An isoleucine near the very end of the target's chain sits in a huddle of nanobody side chains, some from the binding loops and some from the framework. The target is the probable GTP-binding protein EngB, from unclassified Gammaproteobacteria. Every structure and binding change described here is a computational prediction, not a measurement.

The target sequence is: MPFSQNSDFMLSAKNIKQFPNDSGIEIAFVGRSNSGKSSAINAILNRRKLAKTSKMPGRTQLVNFFSVRDIDHRIVDLPGYGYAKVSNEIKSDWERMVESYLHSRTSLAGLFITVDSRRGLNDLDKMMLSWTESSSMPTIVLLTKADKISKNLYRQLKSTVDISLPVLSSSLLFSSISGEGVLEAQTQLSNWFSINL

The starting nanobody, 120 residues long, is: QVQLQESGGGSVQAGGSLRLSCVASGSDLRIALADWYRQAPGKQRELVAGIRFGDSTYYGDFVKGRFTISRDNAKNTVYLQMDSLKPEDTAVYYCAAIIRRRGAPGAAYWGHGTQVTVSS

Here is the predicted structure of the unmutated complex.
Amino acid sequence: MPFSQNSDFMLSAKNIKQFPNDSGIEIAFVGRSNSGKSSAINAILNRRKLAKTSKMPGRTQLVNFFSVRDIDHRIVDLPGYGYAKVSNEIKSDWERMVESYLHSRTSLAGLFITVDSRRGLNDLDKMMLSWTESSSMPTIVLLTKADKISKNLYRQLKSTVDISLPVLSSSLLFSSISGEGVLEAQTQLSNWFSINL
Amino acid sequence: QVQLQESGGGSVQAGGSLRLSCVASGSDLRIALADWYRQAPGKQRELVAGIRFGDSTYYGDFVKGRFTISRDNAKNTVYLQMDSLKPEDTAVYYCAAIIRRRGAPGAAYWGHGTQVTVSS
Repeated sequence: MPFSQNSDFMLSAKNIKQFPNDSGIEIAFVGRSNSGKSSAINAILNRRKLAKTSKMPGRTQLVNFFSVRDIDHRIVDLPGYGYAKVSNEIKSDWERMVESYLHSRTSLAGLFITVDSRRGLNDLDKMMLSWTESSSMPTIVLLTKADKISKNLYRQLKSTVDISLPVLSSSLLFSSISGEGVLEAQTQLSNWFSINL
Repeated sequence: QVQLQESGGGSVQAGGSLRLSCVASGSDLRIALADWYRQAPGKQRELVAGIRFGDSTYYGDFVKGRFTISRDNAKNTVYLQMDSLKPEDTAVYYCAAIIRRRGAPGAAYWGHGTQVTVSS
């Protein structure tokens, strides 16, 4: 069943010191800017404007935390990667924030990686997938915006992506507009959360 | 088909020790993470211990250093070493795990439970 009535914004964090209590289970979303990450979060949580697309990339990237059923079941919206060109120091700051999150959060139990189906995997997507394989992090790739392509094309794109995925990963065709993949993603999210009653 | 099976429960005197095992059976699988829970009659299930990525661990407040969670990835097994047992530890102990398989994102599984009885 949908999560909508018990999903709320908790906080935004600029650094690890601001993260909420690390109890329970967290599921994180990561992806390139404009990969449809905010729309996917909202569709999966059956909310319209809970997660918002960043209007302008800033120098400081925020990690957004949402409660789903209670304070011990959380969704984490990680900063999008692939922002407009910035200095290597700023790019390193993004990498440090995401790396700090992934390595510090004991409650992290699964990852959604959003990928625009028309664009396919980029180098940062592949780097993240490599990390999920080496860490054994449960992961599913949401191939977003599936409503924007023909059936023949999206079968081909999904096949191409699946060949490139690590052995322990999978992909799901997803559209927040048509609803394709939303129930499956909700089922996966509920399943991951079920380890923590 | 993936199954989790707990073993190692039983009866013990207060102050004694038990070691629980939780084995994931199936082909081409890996335990990504695991928790131990317990449930005494008439009470809600409560977290005992969990083991996560990088073998980081956490424990329920009532454990107070008496229990240790560990795992052996080659055997697809998670352990709970329980020392200095008290009658209050009497419960059914359940293993839960997210298990990854080839071509799948990972899924949560629960064992059937094993009874632990601590007599005073």

Numbering runs sequentially along each chain, with no antibody scheme. That isoleucine is the target's I195, surrounded by the binder's L33, Y37, A96, I98 and W110. The binder's third loop, CDR3, also runs past target P138, L168 and Q188, while CDR2 meets target T106. Each round edits the best design so far, called the reference.

Does binding get better or worse with G106L? Far worse, the prediction says. In the reference, this CDR3 glycine uses its backbone to hydrogen bond with target Q188 and W192. With leucine there, the binder has no reliable placement on the target. Such a close backbone approach probably leaves little room for a side chain, or needs a bend that glycine makes easily.

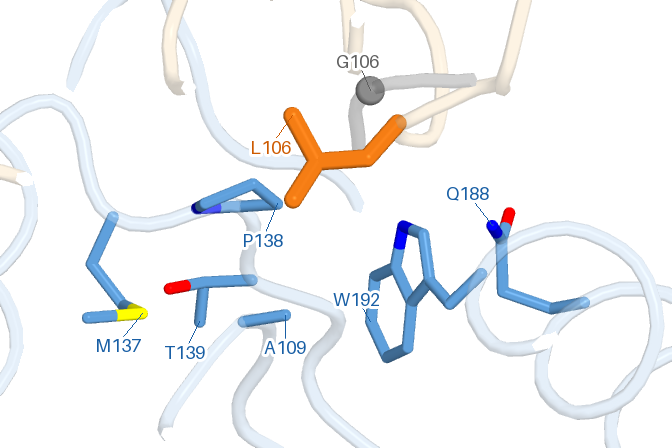
G106L laid onto the earlier design's pose near target P138, Q188 and W192, with the old side chain gray, the new one orange and the target's residues blue. Each close-up shows one of several predicted models, with close polar atoms joined by dashes; the text counts only contacts that most of the models share.

Do R101L, A104S and A107E together leave binding intact? Yes, and they improve predicted binding, so this variant becomes the reference. All three sit in CDR3. Position 101 still only grazes target L168, and 104 stays in slight contact with L168 and S170. At 107, glutamate reaches far enough to hydrogen bond with target N191, which alanine merely brushed.

That bond is a plausible contributor, though the edits are not tested apart. The gain comes even as binder Y37 stops packing on target I195 and binder R100 loses its salt bridge to target E133.

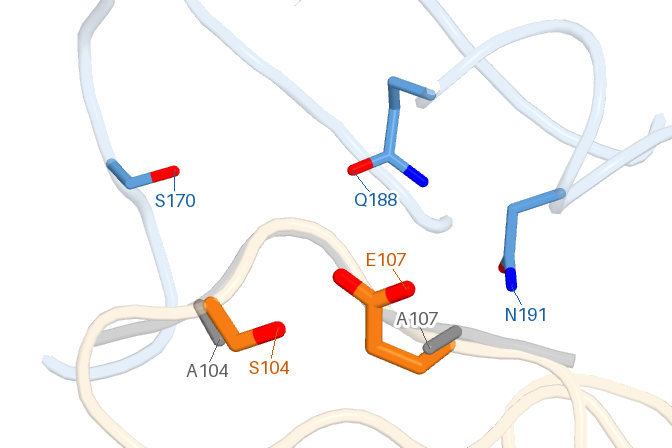
A104S and A107E, with target S170, Q188 and N191.

Quick check on L33Y: gain, loss or wash? A large predicted loss. The CDR1 leucine rests against target A109, and tyrosine keeps that contact while adding I25 and I195. Elsewhere, binder R100 regains its salt bridge, but binder A32 leaves target S136 and binder E107 loses its bond to N191. The bigger ring may be nudging the binder out of position, so touching more of the target need not mean fitting it better.

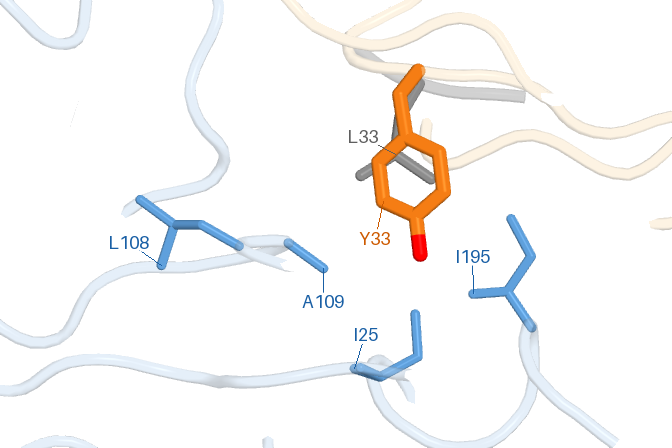
L33Y among target I25, L108, A109 and I195.

Does A97F improve or worsen binding? It worsens it sharply in the model. This CDR3 alanine hardly meets target I195, and the phenylalanine variant yields no trustworthy complex. So faint a contact does not explain the loss. One possibility is that the ring disturbs the base of the loop, where the binder's A96 and I98 both press on I195.

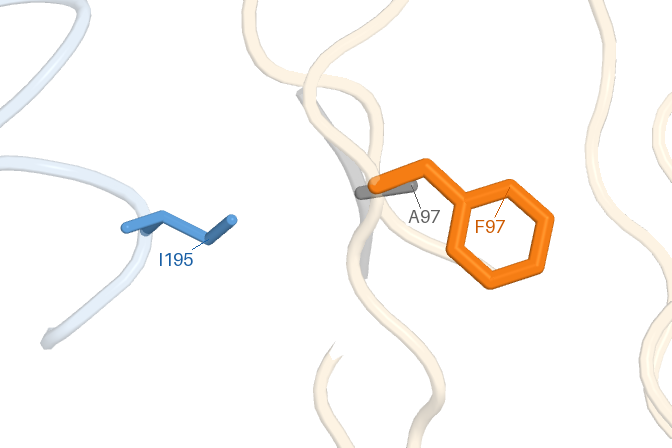
A97F beside target I195.

Does combining A96F, R100W and L101A sacrifice binding strength? Yes, a great deal of predicted strength goes, and no clear binding arrangement remains. In the reference CDR3, A96 lies against target I195 and L101 skims L168. Binder R100 does much more, packing along target S136, M137, P138 and L168 and hydrogen bonding to the backbone of T132, M137 and L168. Tryptophan cannot reproduce arginine's fan of hydrogen bond donors, but crowding at 96 could be just as responsible.

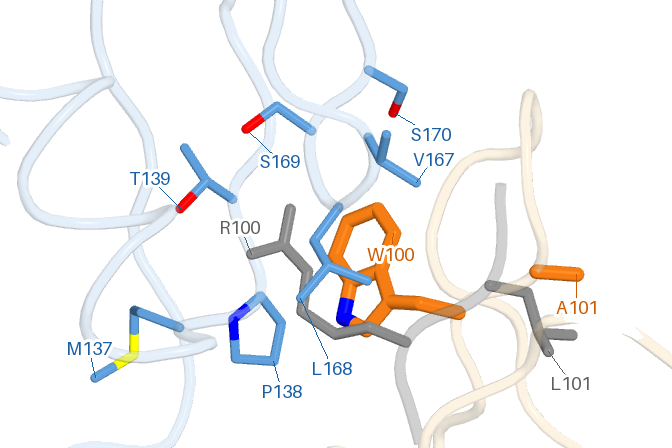
R100W and L101A, with target M137, P138, V167 and L168.

Would R100S with G106D strengthen the binder's grip? No, the modelled grip is far weaker, and the binder's position becomes uncertain. Serine is probably too short to reach the target backbone that R100 holds. Aspartate adds bulk and charge where glycine nestles against target Q188 and W192. Either edit could account for the loss.

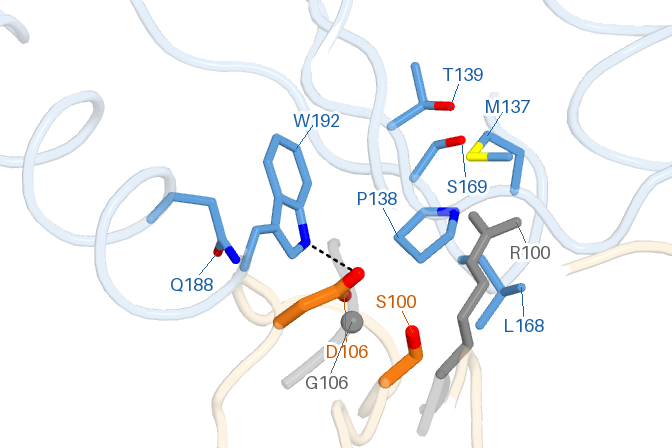
R100S and G106D, with target M137, L168, Q188 and W192.

Is binding better or worse with S56R? Better, by the prediction, and the edit joins the reference. Serine at this CDR2 position only brushes target T106, whereas arginine hydrogen bonds to the backbone of target H103. Its length appears to carry a donor to a backbone carbonyl that serine cannot reach.

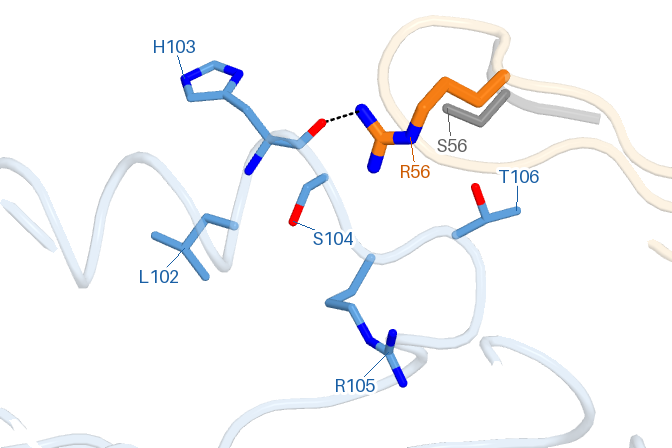
S56R alongside the target stretch from L102 to T106.

Does R56I leave binding intact? No, it impairs predicted binding, so arginine stays. The bond to target H103 disappears, leaving isoleucine in glancing contact with H103 and T106. A hydrocarbon side chain has no donor to offer, which supports the idea that this position benefits from reach combined with a polar tip.

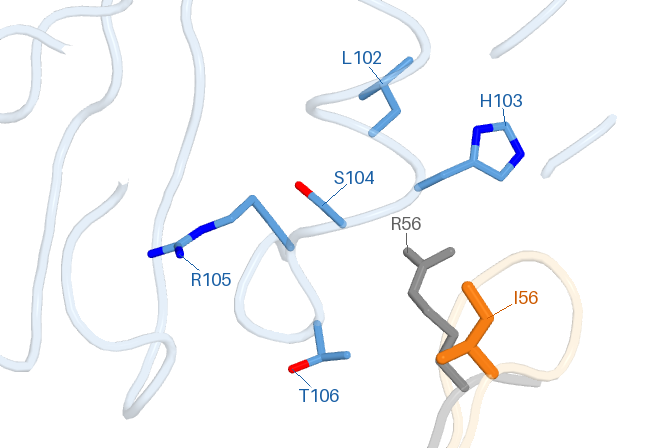
R56I near target H103 and T106.

Is A96V a gain, a loss or a wash? A wash in the model, and the reference keeps its alanine. Valine sits against target I195 just as alanine does. Binder R56 picks up packing on target T106, while the binder's framework W110 loses its packing on I195. There seems to be room for a slightly larger side chain at 96, but no net reward for it.

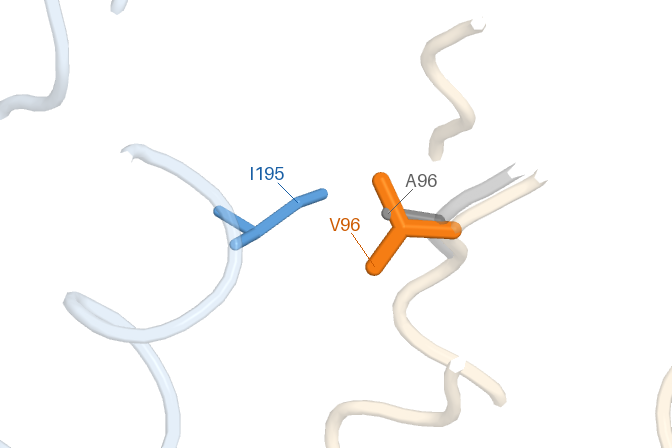
A96V next to target I195.

Do R56N, A96I and S104V improve or worsen binding? They are predicted to worsen it greatly, with no dependable pose to inspect. Asparagine may fall short of the target H103 backbone that arginine reaches. Isoleucine may exceed the space beside target I195 that accommodated valine, and valine at 104 puts a branched group where serine skims target L168 and S170. Their shares of the loss cannot be separated.

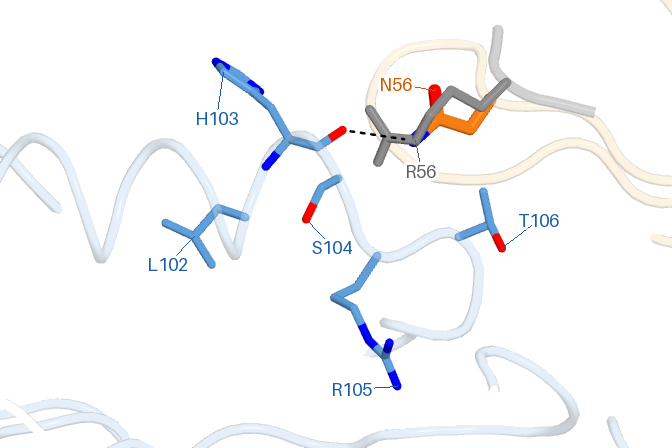
R56N, with target residues L102 through T106.

Does pairing F53Y with G103A sacrifice binding strength? No, computed strength improves, and both edits enter the reference. In CDR2, F53 lay against target M137 and P138. Tyrosine instead packs with target H103, W131 and S135 and hydrogen bonds to H103 and W131. A ring tipped with a hydroxyl seems well suited to these aromatic, partly polar neighbours.

In CDR3, position 103 keeps its backbone bond to target V167 as alanine. The visible change is at 53, but neither edit is tested alone.

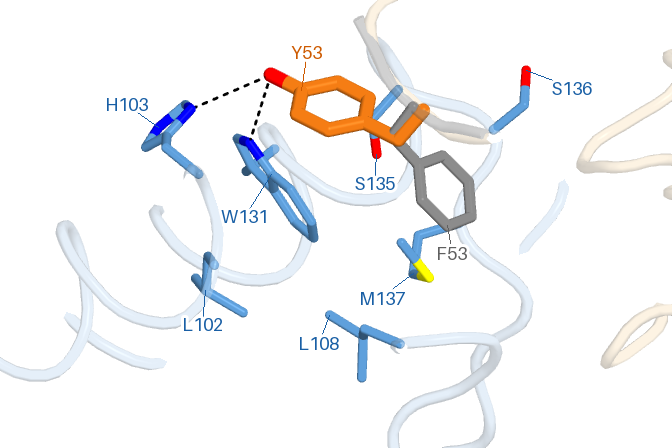
F53Y among target H103, W131, S135 and M137.

Would R100P tighten the hold on the target? No, the predicted hold is much weaker, and the binder finds no convincing position. The reference arginine lies along target S136, M137, P138 and L168, bonding to the backbone of M137 and L168. Proline has neither that reach nor those donors, and its rigid ring may also bend CDR3 out of shape.

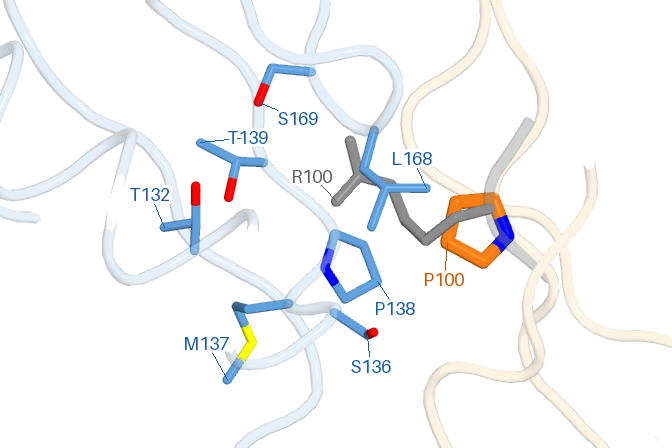
R100P, with target S136, M137, P138 and L168.

Does binding get better or worse with Y53T, R102I and A108H? Far worse, according to the model, which cannot place this variant with confidence. Threonine lacks the ring that meets target H103 and W131. Isoleucine changes the shape of the CDR3 side chain resting on target V167, and histidine adds bulk where binder A108 packs on target N191 and bonds to it through the backbone. Any of these could contribute.

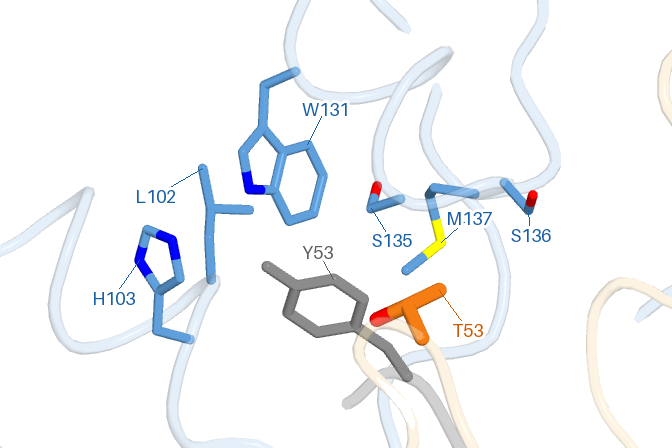
Y53T near target H103, W131 and S135.

Does binding stay intact with R100H and P105Y? No, predicted binding is badly impaired. Histidine still touches target P138 and L168 and bonds to the backbone of S136 and L168, but it gives up arginine's hold on M137. Tyrosine at 105 in CDR3 keeps proline's packing on target I140 and Q188, adds S170 and hydrogen bonds to E184, yet the backbone bond to target T139 is gone.

Binder R30 and S104 also lose their bonds to the backbone of target E133 and L168, respectively. The new side chain contacts apparently cannot make up for a looser fit along the target's backbone.

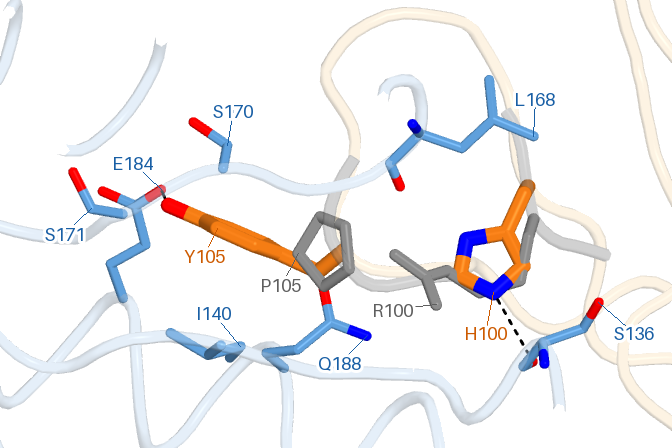
P105Y and R100H, with target S136, I140, L168, E184 and Q188.

What about Y53I with A97K: gain, loss or wash? A heavy computed loss, with no credible bound structure. Isoleucine cannot make tyrosine's hydrogen bonds to target H103 and W131. Lysine puts a long, charged chain where alanine only grazed target I195. The result echoes A97F and may reflect a need for a small residue at 97, though the edit at 53 clouds that reading.

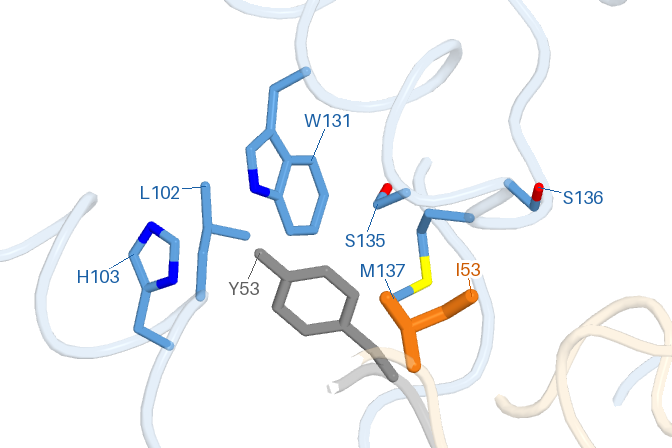
Y53I laid onto the earlier design's pose, near target H103, W131 and S135.

Do R52P and I98V improve or worsen binding? They worsen predicted binding severely and leave the pose unresolved. In CDR2, R52 packs against target T106 and bonds to its backbone, a bond that proline's side chain cannot supply. In CDR3, I98 fits among target P138, W192 and I195, where the shorter valine may leave a gap. The pair does not reveal which matters more.

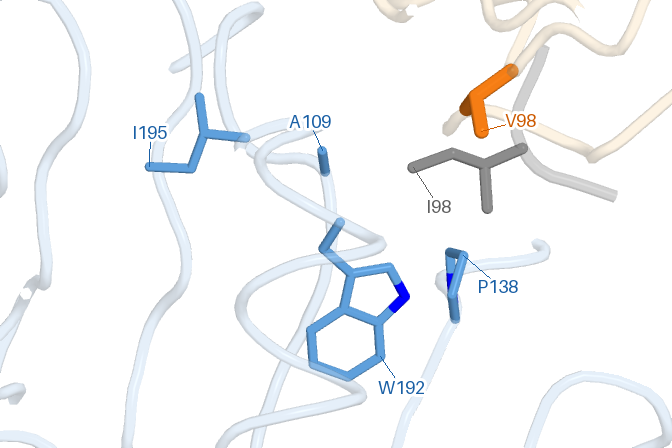
I98V among target A109, P138, W192 and I195.

The best design overall carries F53Y, S56R, R101L, G103A, A104S and A107E. It is predicted to bind far better than the starting nanobody, and its interface is modelled with confidence.

Its sequence is: QVQLQESGGGSVQAGGSLRLSCVASGSDLRIALADWYRQAPGKQRELVAGIRYGDRTYYGDFVKGRFTISRDNAKNTVYLQMDSLKPEDTAVYYCAAIIRLRASPGEAYWGHGTQVTVSS

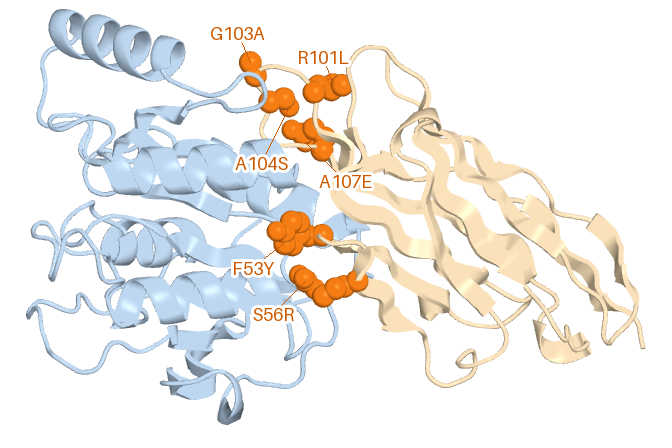
The whole final complex, with the target pale blue, the binder pale orange and the side chains that differ from the start as orange spheres.

So what does this target want? The predictions favor a snug hydrophobic cover for its I195, supplied by binder L33, A96, I98 and W110, with framework Y37 and R45 meeting the end of the target's chain. They also favor a CDR3 that lies close to the surface: binder A103, S104 and P105 pair with the target's backbone, while the backbone of G106 and A108 bonds to the helix bearing Q188, N191 and W192.

Around that core, the preference is for polar side chains with reach. Arginine suits binder positions 56 and 100, where it bonds to the target's backbone. Every variant lacking R100 fares far worse, although only proline is tested alone. Tyrosine at 53, facing target H103 and W131, and glutamate at 107, facing target N191, both belong to favored combinations.

What the predictions discourage is added bulk where the fit seems already close. Keep the binder's glycine at 106, leucine over tyrosine at 33, alanine at 97, and alanine or valine at 96, and be wary of any edit that buys new side chain contacts at the cost of hydrogen bonds to the target's backbone.